# Antibody mutations against carboxymethylenebutenolidase

The target is carboxymethylenebutenolidase from Mycolicibacterium moriokaense: MQATATHDLAALWDAHCRYEFETRDVDATMVTMVAEPYVNHIPTMTGGVGFDKLRDFYANHFVGVNPPDFELVPVSRTVGESSVVDELVARFTHTTYIDWMPPGIEPTGRTVEIPLVAIVKFEGDKLVHEHIYWTKPACSCSWACSKPVLPGDCPSPAPKPRTRCSIPPCQATH

The starting antibody Fv, with its heavy chain (HC) and light chain (LC) each numbered sequentially: VH: QVQLQQSDAELVKPGASVKISCKASGYTFTDDTFHWVKQKPEQGLEWIGYILPLFDYTKYNEKFKGKATLTADKSSSTAYMQLNSLTSEDSAVYFCKMKFGGYWGQGTTLTVSS VL: DIVMTQSQKFMSTSLGNRVSVTCKASQNVKQLIAWFQQKPGQSPKTLIYSASNRYSGVPDRFTGSGSGTDFTLTINNVQSEDLAEYFCQQTGNSSYTFGGGTKLEIK

All structures and binding outcomes here are computed predictions, not measurements.

## Trial 1: HC Y50I

What happens when isoleucine replaces this CDR-H2 tyrosine?

Prediction: The variant ranks about level with the starting design, which remains the baseline. HC Y50 lies against target D25 and hydrogen-bonds to it, whereas isoleucine has no hydroxyl and only grazes it. HC K59 also loses its salt bridge to target D27. New contacts, including a hydrogen bond from LC S94 to that aspartate, may compensate.

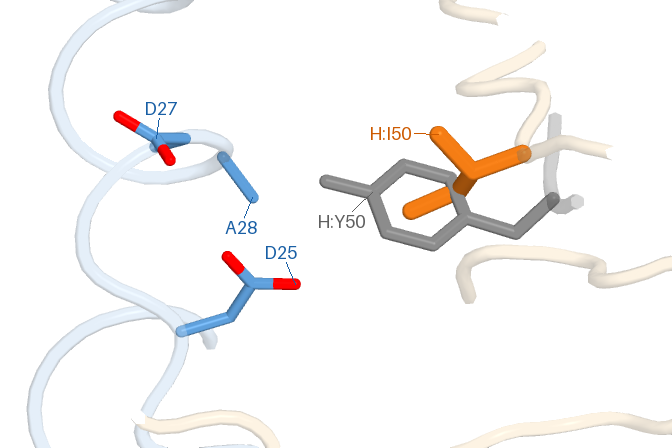
HC Y50I beside target D25, D27 and A28, with the old side chain gray, the new one orange and target residues blue. Throughout, dashed lines are the polar contacts of just the one model drawn; the text goes by what most predictions agree on, which may be fewer bonds.

## Trial 2: HC T33F and HC F100L

How does adding a ring in CDR-H1 while removing one from CDR-H3 play out?

Prediction: The ranking hardly moves, and the baseline stays. HC T33 only brushes target Y19, while phenylalanine rests against Y19, T23 and A28. Leucine at HC 100 keeps target R18 and T23 but gives up Y19 and E22. The gain and loss may cancel.

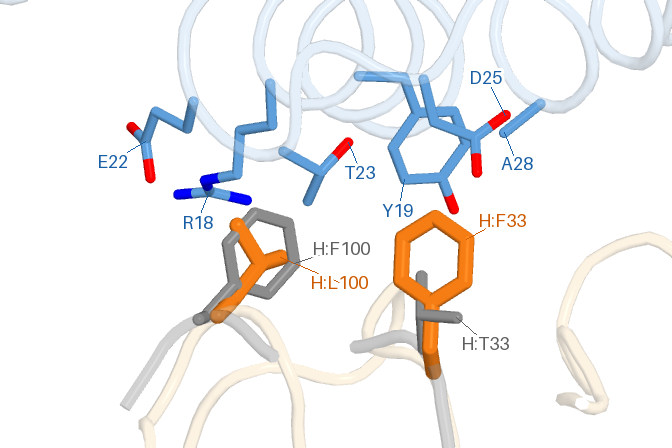
HC T33F and HC F100L with target R18, Y19, E22, T23, D25 and A28.

## Trial 3: HC T28S

Does removing a methyl group from this CDR-H1 residue matter?

Prediction: It is expected to make little difference, so the baseline is unchanged. Neither threonine nor serine makes lasting contact with the target, which probably explains the tolerance.

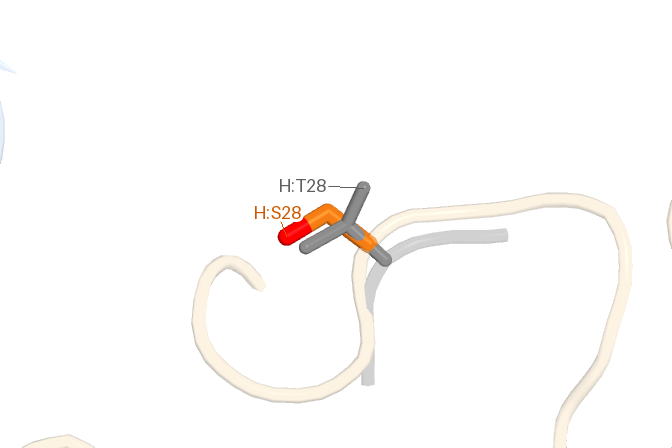
HC T28S, with no target residue near enough to draw.

## Trial 4: HC F34Y and LC K30S

What follows from an added hydroxyl in CDR-H1 and a shorter side chain in CDR-L1?

Prediction: The pair ranks higher and becomes the baseline. LC K30 lies along target N60, G64 and V65. Serine instead hydrogen-bonds to N60 and the backbone of A59, suggesting that a small polar group suits this helical surface. HC 34 has no stable target contact as either residue.

The binding pose also shifts. HC Y50 leaves target D25, HC T33 and HC K99 engage it, and HC Y27 gains a hydrogen bond to target E22. Neither mutation is tested alone, so the credit cannot be assigned.

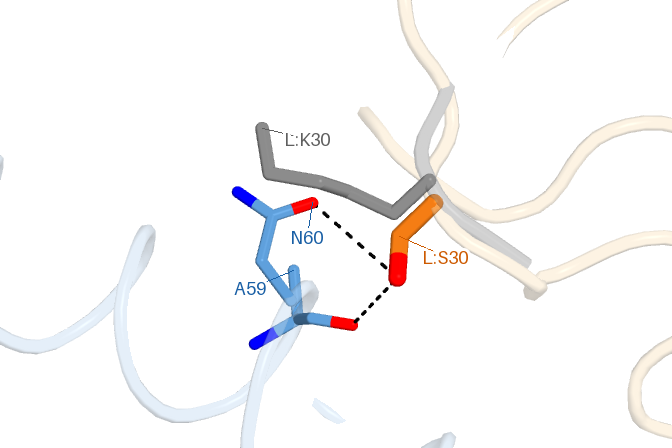
LC K30S near target A59 and N60, with the old binder superimposed on the new pose.

## Trial 5: HC L54I and LC S30Q

What do a leucine isomer in CDR-H2 and a longer polar residue in CDR-L1 do?

Prediction: This variant ranks far lower and is dropped. In the baseline, HC L54 skims target A15 and Y19, and LC S30 bonds to target A59 and N60. The variant cannot be placed reliably, so its contacts are unknown. Glutamine may be too long for serine's place, though the isoleucine could also be responsible.

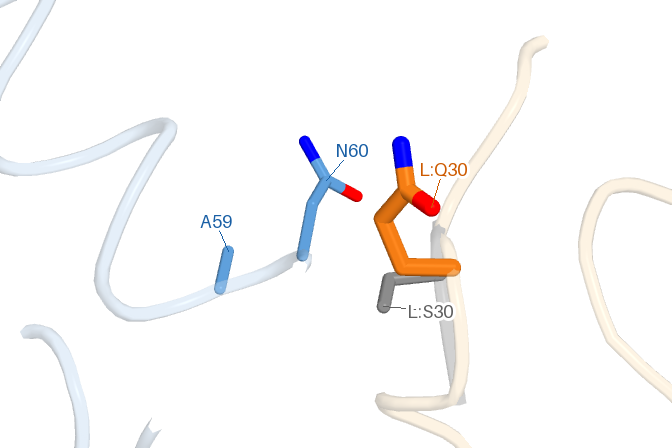
LC S30Q near target A59 and N60, with the variant overlaid on the baseline pose.

## Trial 6: LC G92Y

How does a tyrosine fare in place of this CDR-L3 glycine?

Prediction: The mutation is expected to help, and it joins the baseline. Glycine offers only a backbone hydrogen bond to target R55. Tyrosine keeps that bond, rests against target A59 and N60, and hydrogen-bonds to N60. The likely benefit is a side chain that both covers the helix and supplies a polar partner.

Nearby, LC N28 gains a hydrogen bond to target N60, LC S30 to the N60 backbone, and LC S94 to target D27. The bond from HC Y27 to target E22 is lost.

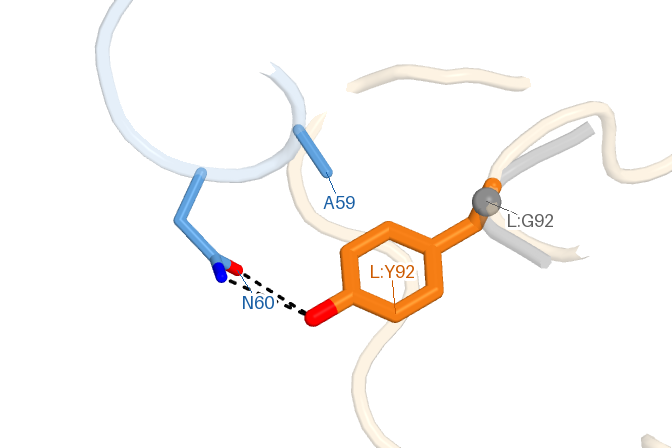
LC G92Y beside target A59 and N60.

## Trial 7: HC Y27M

What is the effect of exchanging this CDR-H1 ring for a flexible chain?

Prediction: Methionine ranks lower, and the baseline keeps its tyrosine. HC Y27 only lightly touches target R18 and T23, and methionine makes no lasting contact. That small loss hardly explains the result. The distant bonds from LC S30 to the target's N60 backbone and from LC S94 to target D27 also disappear, so the ring may support the loop and thereby the pose.

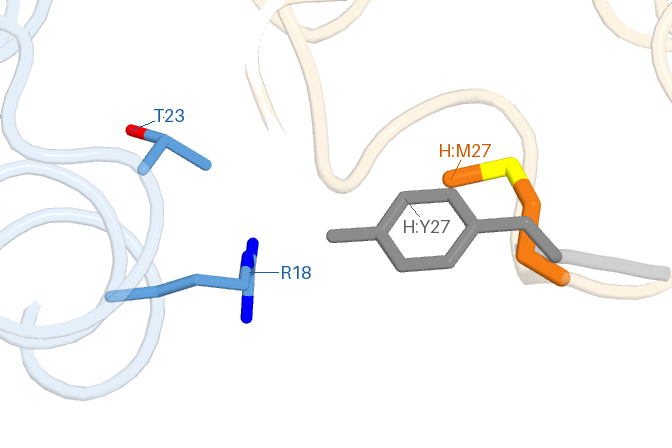
HC Y27M near target R18 and T23.

## Trial 8: HC T33S and HC K99H

How does the target's D25 loop respond to serine in CDR-H1 and histidine in CDR-H3?

Prediction: Together they are expected to hurt, and neither is kept. Serine preserves threonine's hydrogen bond to target D25. Histidine, like lysine, touches D25 and bonds to the target's R24 backbone, but it loses T23. HC D32 now sits close to target D25, and a mostly neutral histidine may offset these negative charges less well than lysine. The LC bonds lost in trial 7 are missing again.

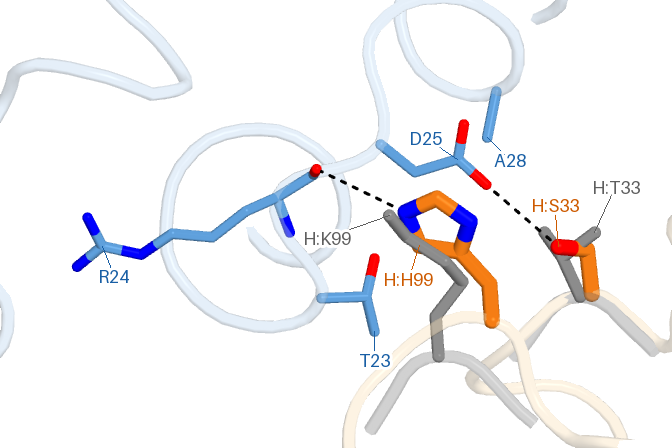
HC T33S and HC K99H with target T23, R24, D25 and A28.

## Trial 9: LC Q31R

What does arginine's longer reach do in CDR-L1?

Prediction: The variant ranks about the same, leaving the baseline in place. Glutamine grazes target N60, G64 and V65. Arginine settles against G64 and V65 and hydrogen-bonds to the G64 backbone. The contacts do not explain why this closer fit brings no gain.

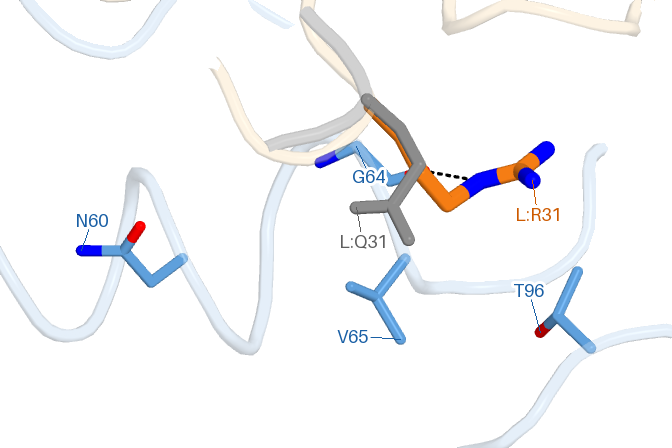
LC Q31R with target N60, G64, V65 and T96.

## Trial 10: HC Y27E

How does an acidic residue fare at this CDR-H1 position?

Prediction: Glutamate is expected to hurt and is not adopted. It loses tyrosine's light touch on target R18 and T23 and forms no salt bridge with the arginine. Hydrogen bonds from HC T33 to target D25 and from LC S30 to the target's N60 backbone also go. Since neutral methionine ranks lower too, losing the tyrosine is a likelier cause than adding charge.

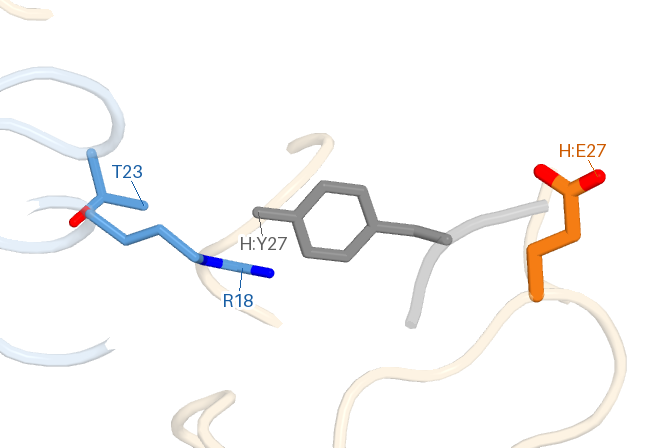
HC Y27E near target R18 and T23.

## Trial 11: HC T33W and HC L52W

What happens with tryptophans in both CDR-H1 and CDR-H2?

Prediction: The design ranks far below the baseline and is set aside. HC T33 had bonded to target D25, and HC L52 had nestled against target Y19, A28 and V31. No dependable pose emerges with the tryptophans. Crowding is plausible, although trial 2 tolerates a ring at HC 33 in the starting design, and neither tryptophan is tested alone.

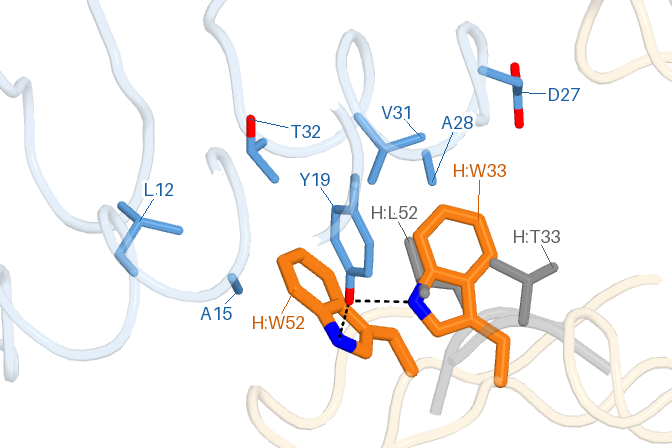
HC T33W and HC L52W with target L12, A15, Y19, D27, A28, V31 and T32.

## Trial 12: LC Y49L and LC Y96K

What comes of replacing a framework tyrosine with leucine and a CDR-L3 tyrosine with lysine?

Prediction: The combination ranks lower, so both tyrosines stay. Leucine loses the faint contact of LC Y49 with target P68. Lysine turns the hydrogen bond from LC Y96 to target D27 into a salt bridge, but also sits near the positive target R55. Repulsion may offset the attraction, and the LC bonds lost in trial 7 vanish here too.

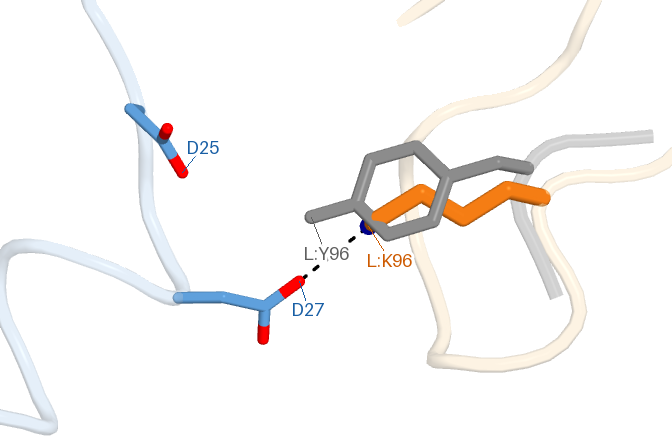
LC Y96K near target D25 and D27.

## Trial 13: HC L52K

What does a positive charge do at this CDR-H2 position?

Prediction: Lysine is expected to hurt badly, and the baseline stands. Leucine fits against the largely nonpolar surface of target Y19, A28 and V31, whereas the lysine variant has no trustworthy pose. This mutation is made alone, and the probable cost is burying a charge where a hydrophobic side chain fits.

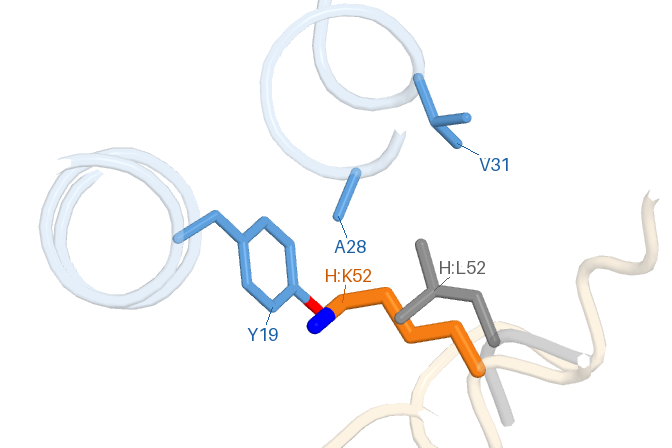
HC L52K near target Y19, A28 and V31, with the variant overlaid on the baseline pose.

## Trial 14: LC S30M and LC Y49M

How do methionines fare in CDR-L1 and the LC framework?

Prediction: The pair ranks much lower and is discarded. LC M30 touches target N60 and G64 but cannot reproduce serine's hydrogen bonds to the A59 and N60 backbone. LC M49 lies against target T23 and R24, where tyrosine had only brushed P68. HC K99 gains a salt bridge to target D25, while HC T33 loses its bond there. The new contacts apparently cannot replace the lost hydrogen bonds.

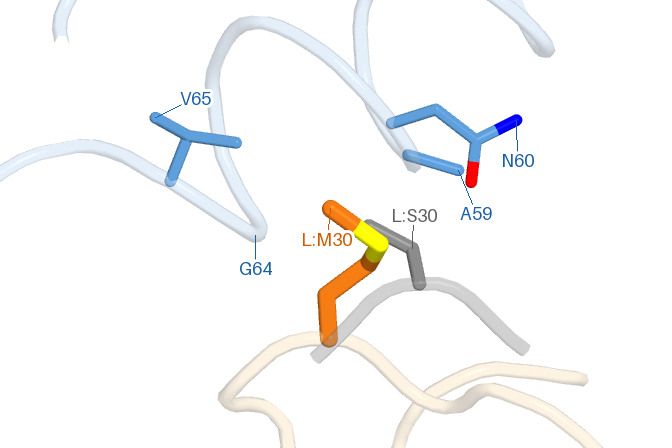
LC S30M with target A59, N60, G64 and V65.

## Trial 15: HC F55K and LC S30H

What results from lysine in CDR-H2 together with histidine in CDR-L1?

Prediction: These mutations are expected to hurt greatly and are not carried forward. HC F55 had covered target L12, Y19, V31 and T32, and LC S30 had bonded to the target's A59 and N60 backbone. The variant's placement is too uncertain to read contacts. Either a charge on the hydrophobic patch or a ring in serine's place could be responsible.

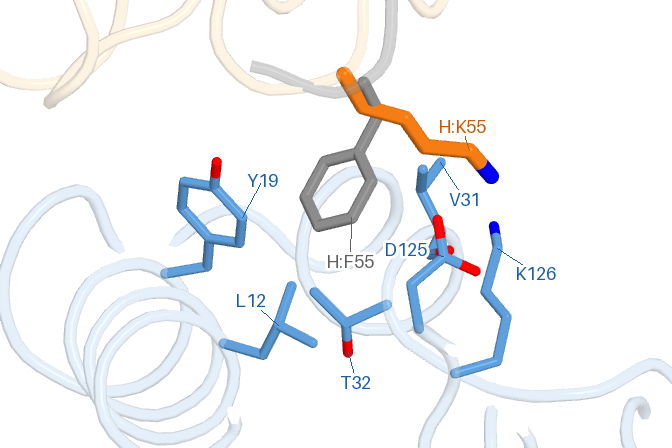
HC F55K with target L12, Y19, V31, T32, D125 and K126, the variant overlaid on the baseline pose.

## The overall best design

The baseline from trial 6 carries HC F34Y, LC K30S and LC G92Y. It ranks far higher than the start, and its interface is predicted with confidence.

Its sequence is: VH: QVQLQQSDAELVKPGASVKISCKASGYTFTDDTYHWVKQKPEQGLEWIGYILPLFDYTKYNEKFKGKATLTADKSSSTAYMQLNSLTSEDSAVYFCKMKFGGYWGQGTTLTVSS VL: DIVMTQSQKFMSTSLGNRVSVTCKASQNVSQLIAWFQQKPGQSPKTLIYSASNRYSGVPDRFTGSGSGTDFTLTINNVQSEDLAEYFCQQTYNSSYTFGGGTKLEIK

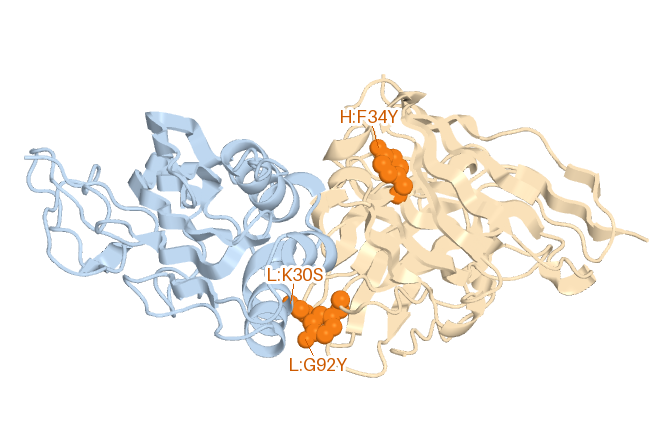
The final complex, with the target pale blue, the binder pale orange and side chains that differ from the start as orange spheres.

## What this target wants from a binder

The predictions favor hydrophobic side chains, HC L52 and HC F55, against the helical patch formed by target L12, Y19, A28, V31 and T32. At the target's A59 and N60, they favor tyrosine at LC 92 and a small hydrogen-bonding serine at LC 30. Every design that replaces this serine with something larger ranks far lower, though each carries a second mutation.

Between these sites, the favored design meets target D25 with HC T33 and HC K99, and target D27 with the hydroxyls of LC S94 and LC Y96. Tyrosine is also preferred at HC 27, despite little direct contact.

The predictions argue against charge on the hydrophobic patch, most clearly at HC 52, and more tentatively against paired tryptophans at HC 33 and HC 52 or lysine near target R55. They favor preserving the existing hydrogen bonds, since added contacts alone do not reliably raise a design's rank.